Tuning a nanobody against a DUF433 protein

The target is a DUF433 domain-containing protein from Phenylobacterium sp.: MPHDRIDINPRVMAGKPVIKGTRIPVEHLVRECAHGPPEWVAEQYDGLTADDVRAALAYAADHLNANRPSHAAE

The starting binder is a nanobody of 125 residues: QVQLVETGGGLVQAGGSLRLSCAASGRTFSGYAIAWFRQAPGTEREFVALIFSHGRTIYADSVKGRFVISRDNDKNMAYLQMNSLKSEDTAIYYCGAIKDEFNRKSRRPSEYDYWGQGTQVTVSS

The two are predicted to dock like this:
Amino acid sequence: MPHDRIDINPRVMAGKPVIKGTRIPVEHLVRECAHGPPEWVAEQYDGLTADDVRAALAYAADHLNANRPSHAAE
Amino acid sequence: QVQLVETGGGLVQAGGSLRLSCAASGRTFSGYAIAWFRQAPGTEREFVALIFSHGRTIYADSVKGRFVISRDNDKNMAYLQMNSLKSEDTAIYYCGAIKDEFNRKSRRPSEYDYWGQGTQVTVSS
């Protein structure tokens, strides 16, 4: 499955996409990336990896196309 | 809201030990990260140690191996055990609290919502 590091559960952050095994929302990590690369962002949080941050970015990028006419399924 | 009071400061000989306490009232420490910072004259407030709400700890390099931060949520207390004290440890020590969202390593004083008034530690040679 694409986005295997992302979890969506109504009991966690009201169903917002989060990093699997955490309560850290994808949108939060995307905002943090405005201030530094994934490695720097991951270092700011205990138990978070740069690959988790990259997964958040990939998820967000795929979902930017959700409201546009598309040639591919979301 | 959280109200914090530090105690346990004083004068101690170099090589000695001292234990600081941080008491919280108003609300429990549950869900908060607690940290100690210190400020010597002519310097900015600097990070000493942090304990997450789940109990993991991080330390400034200058105190690692000598200082131990701990917490007792039932008593709404956090502690800083300071061993092998050096003259450069002389400072006013502050405890701070911030809601522990996402396990952020909050090493900057500006990130903290609540502070105590501080307790003086003086290490004589």
């Amino acid at each position: 499955m694409p986005h295997d590091r992302i979890d969506i559960n109504p009991r966690v952050m009201a169903g917002k996409p989060v990093i699997k095994g955490t309560r850290i929302p994808v949108e939060h990590l995307v905002r943090e990336c405005a201030h530094g690369p994934p490695e720097w962002v991951a270092e700011q949080y205990d138990g978070l990896t740069a690959d988790d941050v990259r997964a958040a970015l990939a998820y967000a990028a795929d979902h930017l196309n959700a409201n546009r006419p598309s040639h591919a399924a979301e | 809201q959280v109200q914090l009071v530090e105690t346990g400061g004083g004068l101690v000989q170099a090589g000695g030990s001292l234990r600081l306490s941080c008491a919280a009232s108003g609300r429990t420490f549950s869900g908060y990260a607690i940290a100690w910072f210190r400020q010597a004259p002519g310097t900015e407030r600097e990070f000493v140690a942090l304990i997450f709400s789940h109990g993991r700890t991080i330390y400034a390099d200058s105190v690692k191996g000598r200082f131990v931060i701990s917490r007792d949520n039932d008593k709404n207390m956090a502690y800083l055990q300071m061993n092998s004290l050096k003259s450069e440890d002389t400072a006013i020590y502050y405890c701070g609290a911030i809601k522990d969202e996402f396990n952020r390593k909050s090493r900057r004083p500006s990130e903290y919502d609540y502070w105590g008034q501080g307790t003086q530690v003086t290490v004589s040679s």

The site on the target combines helix residues His28, Glu32, Trp40, Glu43 and Gln44 with loop residues Met13, Arg23, Ile24, Pro25, Tyr45 and Asp46. The binder reaches it through two loops, CDR2 (Phe52, Arg56) and CDR3 (Phe102, Asn103, Arg104, Lys105). Numbering runs sequentially along each chain and follows no antibody scheme.

Every structure and every change in binding here is computed, and none is confirmed by measurement. Each candidate carries substitutions in the binder and is compared with the template, the best design so far.

1. Q: If F52Y/H54Y/R104Y were the only difference from the template, would binding stay the same? A: No, it is predicted to fall sharply. In the template, Phe52 rests against target Asp46 and His54 grazes it, while Arg104 forms a salt bridge with target Glu32 and both packs against and hydrogen-bonds to Tyr45. Tyrosine cannot supply that positive charge, which may matter, but the candidate has no reliable modelled placement to inspect.

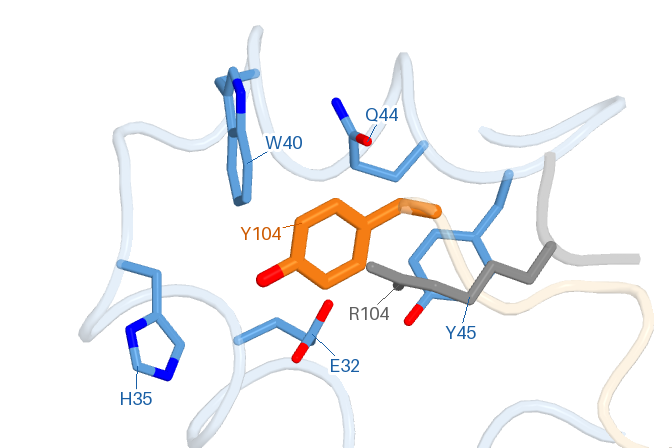
R104Y laid onto the template's pose near target Glu32, Gln44 and Tyr45, with the old side chain gray, the new one orange and target residues blue. These views use one predicted model apiece and draw its polar contacts as dashes; only those that persist from model to model count as bonds in the text.

2. Q: Would F52N/F102Y/R104A be a gain or a loss for binding? A: A large predicted loss, with no trustworthy pose. Phe102 normally nestles among target Arg23, Ile24, Pro25, His28 and Tyr45, where an added hydroxyl may fit poorly. Ala104 also gives up the charge facing Glu32, and Asn52 removes a ring beside Asp46.

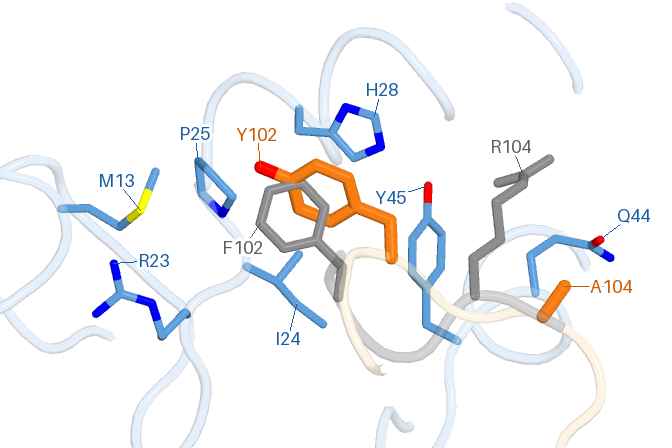
F102Y and R104A with target Ile24, Pro25, His28 and Tyr45.

3. Q: Is R56K/F102V/R104K worth making? A: Probably not; predicted binding drops steeply and the pose becomes uncertain. Arg56 and Arg104 pair with target Asp46 and Glu32. Lysine keeps the charge but has less reach and fewer hydrogen-bond donors. Valine is also much smaller than Phe102, so the lysines may not be responsible.

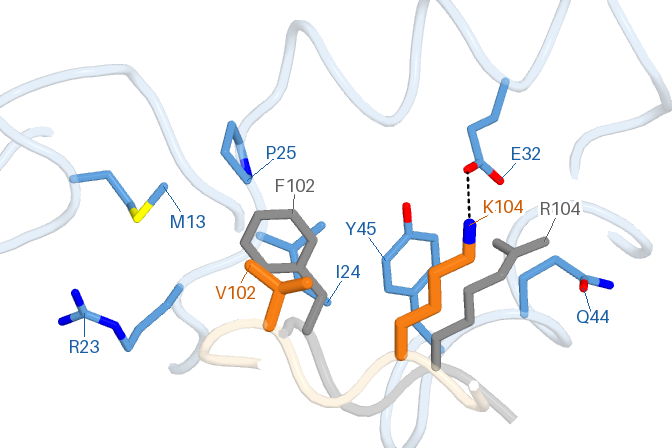
F102V and R104K with target Pro25, Glu32 and Tyr45.

4. Q: Will R56G/R104G/R107N let the binder engage the target more strongly? A: No, far less strongly in the prediction, which settles on no clear pose. The glycines remove the side chains that bridge to target Asp46 and Glu32, and Arg107 had brushed Glu43. Shedding so much positive charge plausibly hurts at an acidic site.

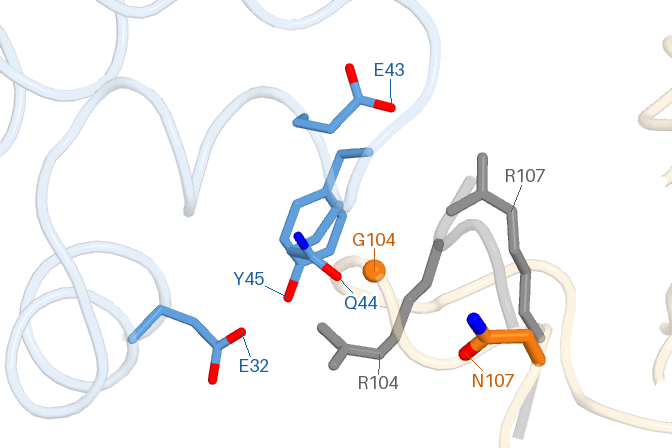
R104G and R107N laid onto the template's pose near target Glu32, Glu43 and Tyr45.

5. Q: Is H54R/R56P/F102I harmful or helpful to the complex? A: Very harmful, as modelled, and no dependable pose emerges. Proline cannot replace Arg56's salt bridge to target Asp46, and a new arginine at 54 does not rescue the candidate. Isoleucine keeps position 102 hydrophobic but lacks the flat ring that lay against target Pro25 and Tyr45.

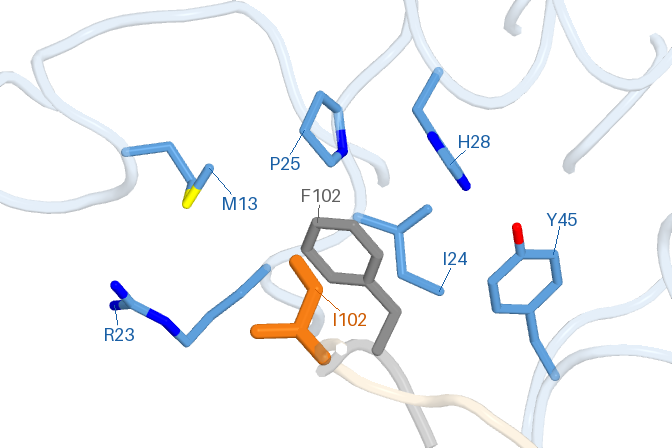
F102I with target Ile24, Pro25, His28 and Tyr45.

6. Q: With F52S/F102Y/N103M as the only difference, would binding hold steady? A: No, a large decrease is predicted, without a convincing pose. Asn103 hydrogen-bonds to target Asp46 backbone to backbone, which methionine could in principle do too. Both arginine salt bridges remain available, so suspicion leans toward the lost Phe52 ring or the hydroxyl at 102.

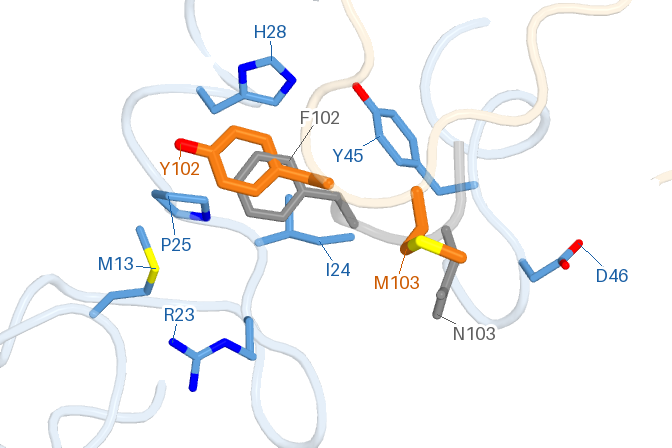
F102Y and N103M with target Pro25, His28, Tyr45 and Asp46.

7. Q: Would F52M/N103Q/R104L bring a gain or a loss? A: A heavy computed loss, leaving the binder's placement unresolved. Met52 and Gln103 alter two neighbors of target Asp46. Leucine could imitate the nonpolar stem of Arg104 against target Tyr45, but offers Glu32 no charge.

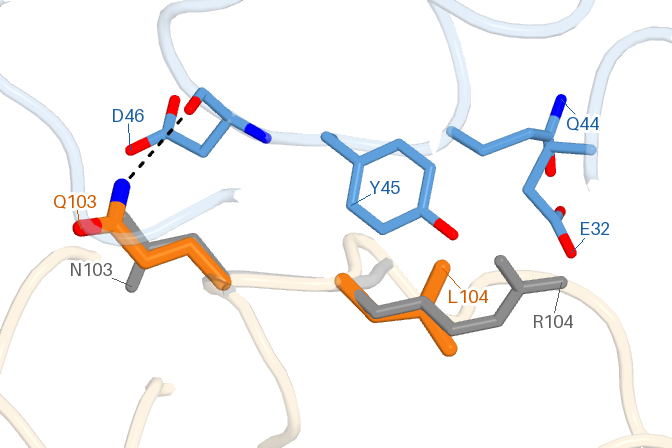
R104L and N103Q with target Glu32, Tyr45 and Asp46.

8. Q: How about I58V/K99L/N103Q: is it worth making? A: Probably, yes; a gain in binding is predicted. Positions 58 and 99 make no lasting target contact before or after. Gln103 loses the backbone bond to target Asp46 and only skims Gln44 and Tyr45, while Arg104 trades its hydrogen bond to Tyr45 for packing against Gln44. CDR3 may settle more comfortably, but the contacts do not clearly explain the gain. This candidate becomes the template, with all three substitutions carried forward.

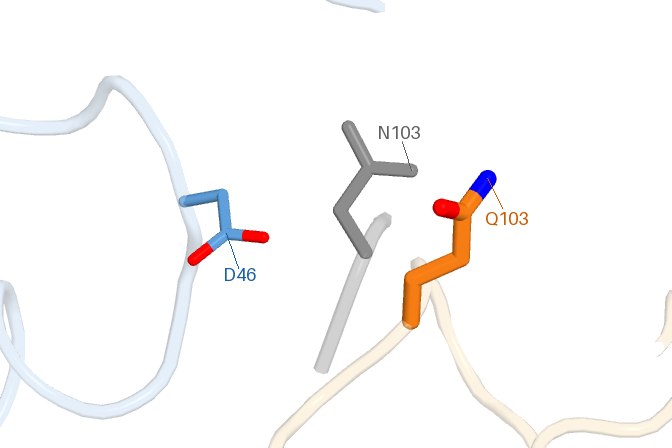
N103Q beside target Asp46.

9. Q: Will G31D/A33I/R108E make the binder hold the target more tightly? A: No, less tightly, by prediction. In the current template Arg108 lies against target Trp40, and glutamate loses that contact. Arginine suits an aromatic face, whereas a carboxylate generally does not. Lys105 also stops packing on target Tyr45, though Arg56 gains packing on Asp46. Positions 31 and 33, in CDR1, make no sustained contact but could act indirectly.

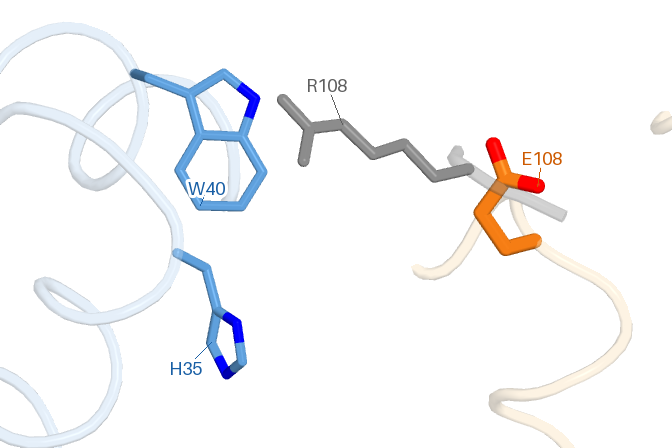
R108E with target His35 and Trp40.

10. Q: Does Y32L/I98L/R104Y help or harm the complex? A: It harms it greatly in the calculation, and no firm pose is found. Binder Tyr32 and Ile98 have no regular contact with the target. Arg104 packs against target Glu32, Gln44 and Tyr45 and pairs with Glu32's charge, making its replacement the most direct suspect.

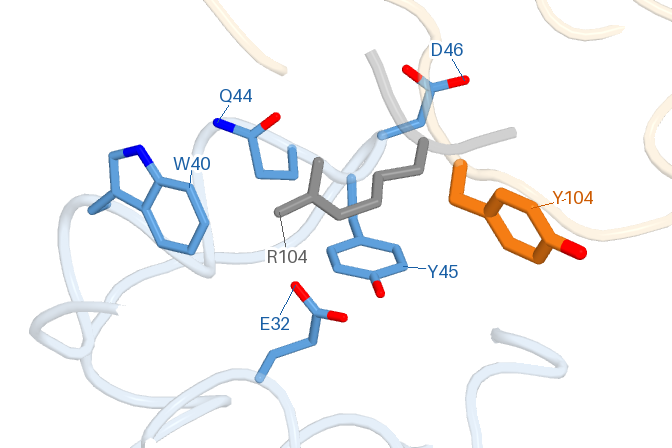
R104Y with target Glu32, Trp40, Gln44 and Tyr45.

11. Q: If only G31D/A33T/I98E were changed, would binding remain the same? A: No, it is expected to decrease greatly. None of these positions steadily touches the target, before or after. Arg56 gains packing on target Asp46, and Arg104 recovers its hydrogen bond to Tyr45 while losing its packing against Gln44. These small shifts do not account for so large a drop.

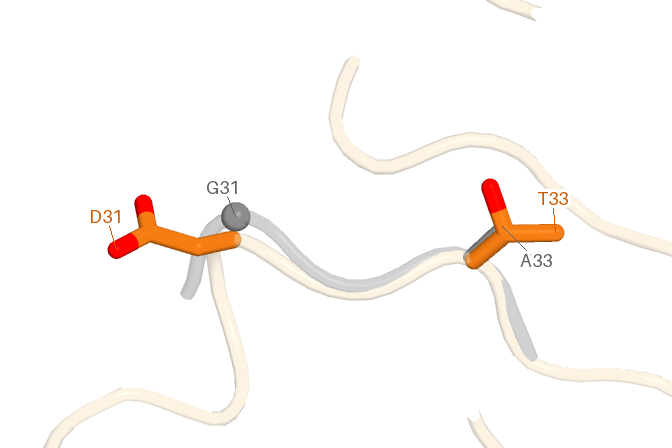
G31D and A33T, with the old binder laid onto the new pose and no target residue near enough to draw.

12. Q: Is F102L/K105R/R108Y a gain or a loss? A: A large loss is predicted, and the pose is unreliable. Phe102, which now also touches target Met13, gives way to a smaller side chain. Lys105 hydrogen-bonds to the backbone of target Glu43 and Gln44, packs against Gln44 and Tyr45, and bridges to Asp46; bulkier arginine may not fit there. Tyr108 also replaces the arginine on target Trp40.

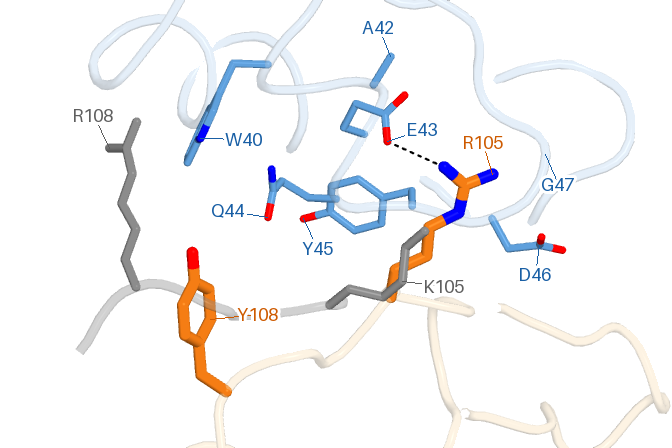
K105R and R108Y with target Trp40, Glu43, Gln44 and Asp46.

13. Q: Is A33T/H54N/I98E worth a try? A: Probably, yes; predicted binding improves. Neither the old nor the new residues keep contact with the target, so the interface offers no explanation. Candidate 11 shares A33T/I98E, which suggests that G31D hurts, H54N helps, or both. This candidate becomes the template, keeping all three substitutions.

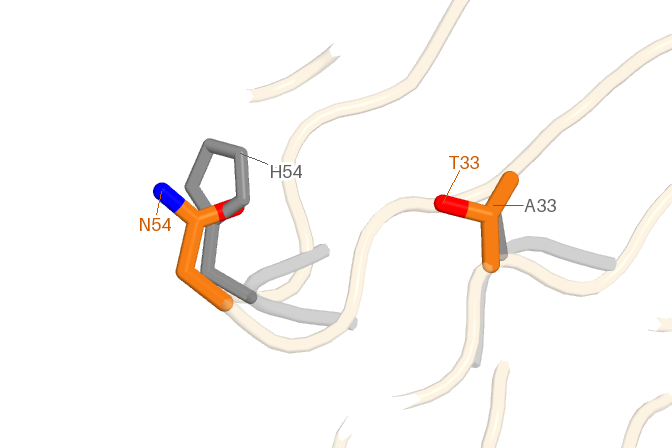
A33T and H54N, with no target residue close enough to draw.

14. Q: Will F102W/R104T/R108W strengthen the binder's grip? A: No, the modelled grip is much weaker, with no credible pose. Tryptophan may be too large for Phe102's niche around target Pro25 and His28. Threonine is too short and uncharged to pair with Glu32, and Trp108 removes the cation facing target Trp40.

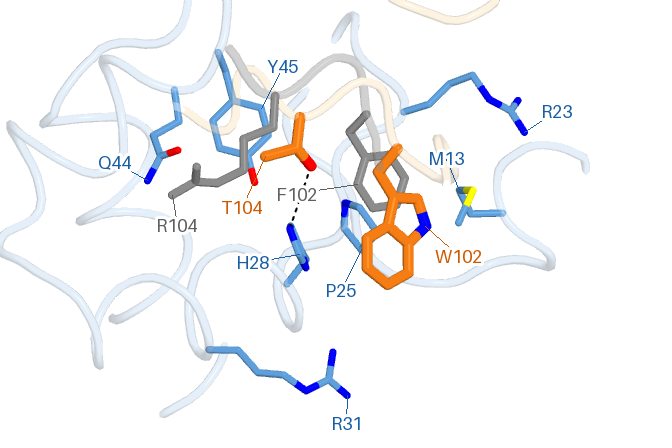
F102W and R104T with target Pro25, His28, Gln44 and Tyr45.

15. Q: Is F102V/R104Q/R108M helpful or harmful? A: Strongly harmful, according to the prediction, which cannot place the binder with confidence. Glutamine and methionine keep some of arginine's length but bring no charge to target Glu32 or Trp40. Valine probably also underfills the space that Phe102 occupies.

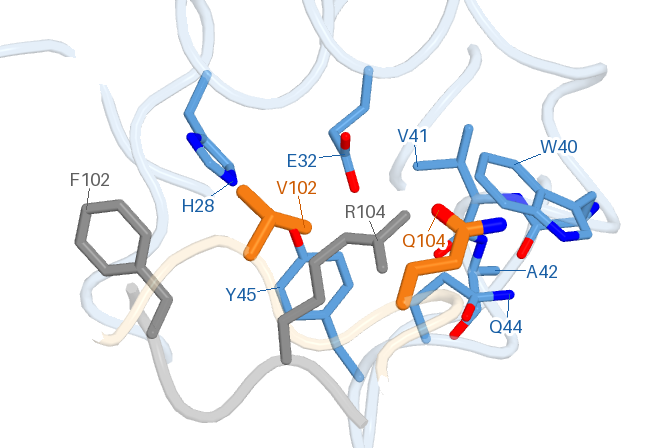
F102V and R104Q laid onto the template's pose near target His28, Glu32 and Tyr45.

16. Q: Would binding stay the same with only R104K/R107K/R108F changed? A: No, it is predicted to drop a long way. Lys104 still packs against target Gln44 and Tyr45 but loses both the packing and the salt bridge with Glu32. Phe108 loses target Trp40, and position 107 has no persistent contact either way. Charge alone seems insufficient at 104, though the loss at 108 may share the blame.

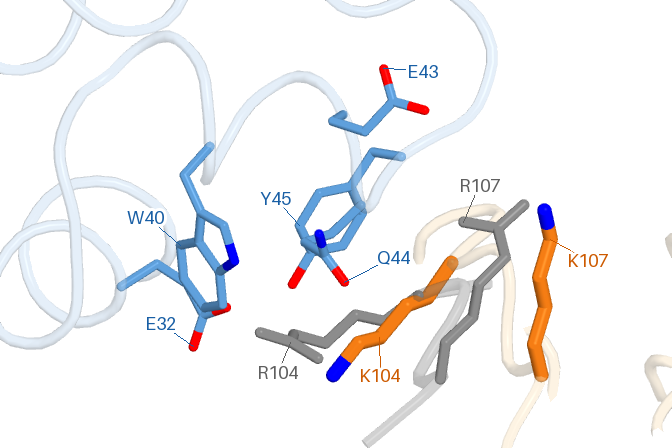
R104K and R107K with target Glu32, Glu43, Gln44 and Tyr45.

17. Q: Would F102S/K105D/R107E count as a gain or a loss? A: A severe predicted loss, with no well-defined pose. Serine removes the ring that packs around target Pro25. Asp105 puts a negative charge where lysine paired with target Asp46, and Glu107 adds another near an acidic surface, so repulsion is plausible.

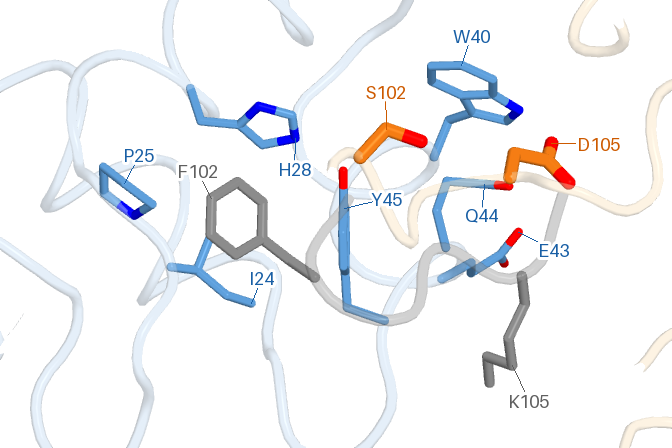
F102S and K105D laid onto the template's pose near target Pro25, His28, Gln44 and Tyr45.

18. Q: Is R56Y/F102P/R104L worth adopting? A: Probably not; binding is expected to fall greatly, and the pose is in doubt. Tyr56 and Leu104 cannot form the salt bridges to target Asp46 and Glu32. Proline removes the aromatic ring at 102 and may also distort CDR3.

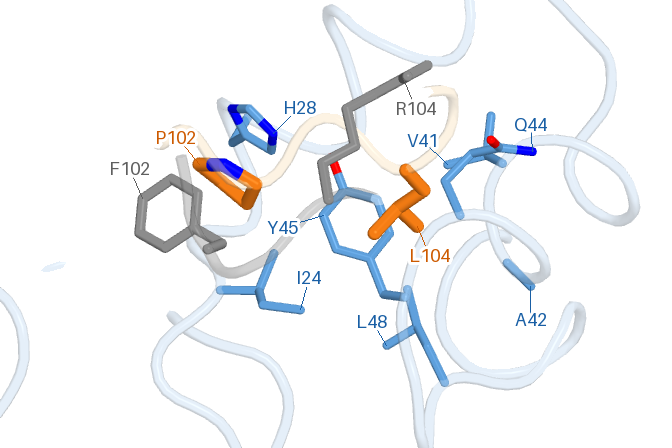
F102P and R104L laid onto the template's pose near target Ile24, His28, Gln44 and Tyr45.

The best design is candidate 13, which carries A33T/H54N/I58V/I98E/K99L/N103Q: QVQLVETGGGLVQAGGSLRLSCAASGRTFSGYTIAWFRQAPGTEREFVALIFSNGRTVYADSVKGRFVISRDNDKNMAYLQMNSLKSEDTAIYYCGAELDEFQRKSRRPSEYDYWGQGTQVTVSS

Its predicted binding is far better than that of the starting binder, and its modelled interface is moderately confident.

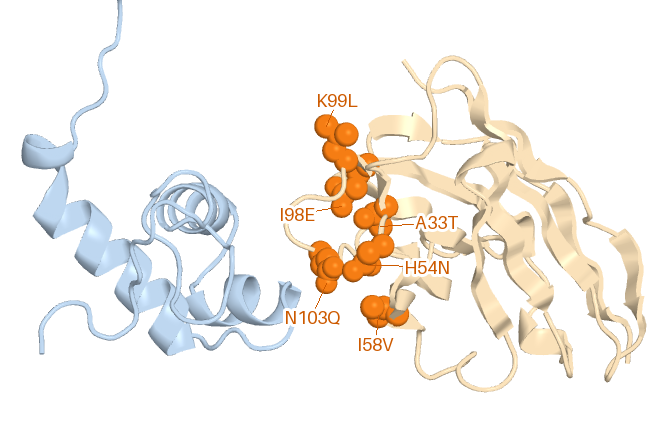
The whole final complex, with the target pale blue, the binder pale orange and side chains that differ from the start as orange spheres.

So what does this target want? The predictions favor an aromatic anchor surrounded by long, positive side chains. Binder Phe102 packs among target Met13, Arg23, Ile24, Pro25, His28 and Tyr45, with binder Glu101 also against His28. Arg104 pairs with target Glu32 and lies along Gln44 and Tyr45. Lys105 bonds to the target backbone at Gln44 and, like Arg56, forms a salt bridge with Asp46. Arg108 rests on target Trp40.

The predictions argue against resizing the ring at 102 or giving it a hydroxyl, against removing or reversing those positive charges, and even against exchanging arginine and lysine. Candidates that replace Phe52 or introduce Asp31 also fare poorly. Since substitutions always come in groups, none of these preferences is isolated. The predicted gains come from leaving the main contact residues intact and adjusting positions at the edge of the interface or away from it.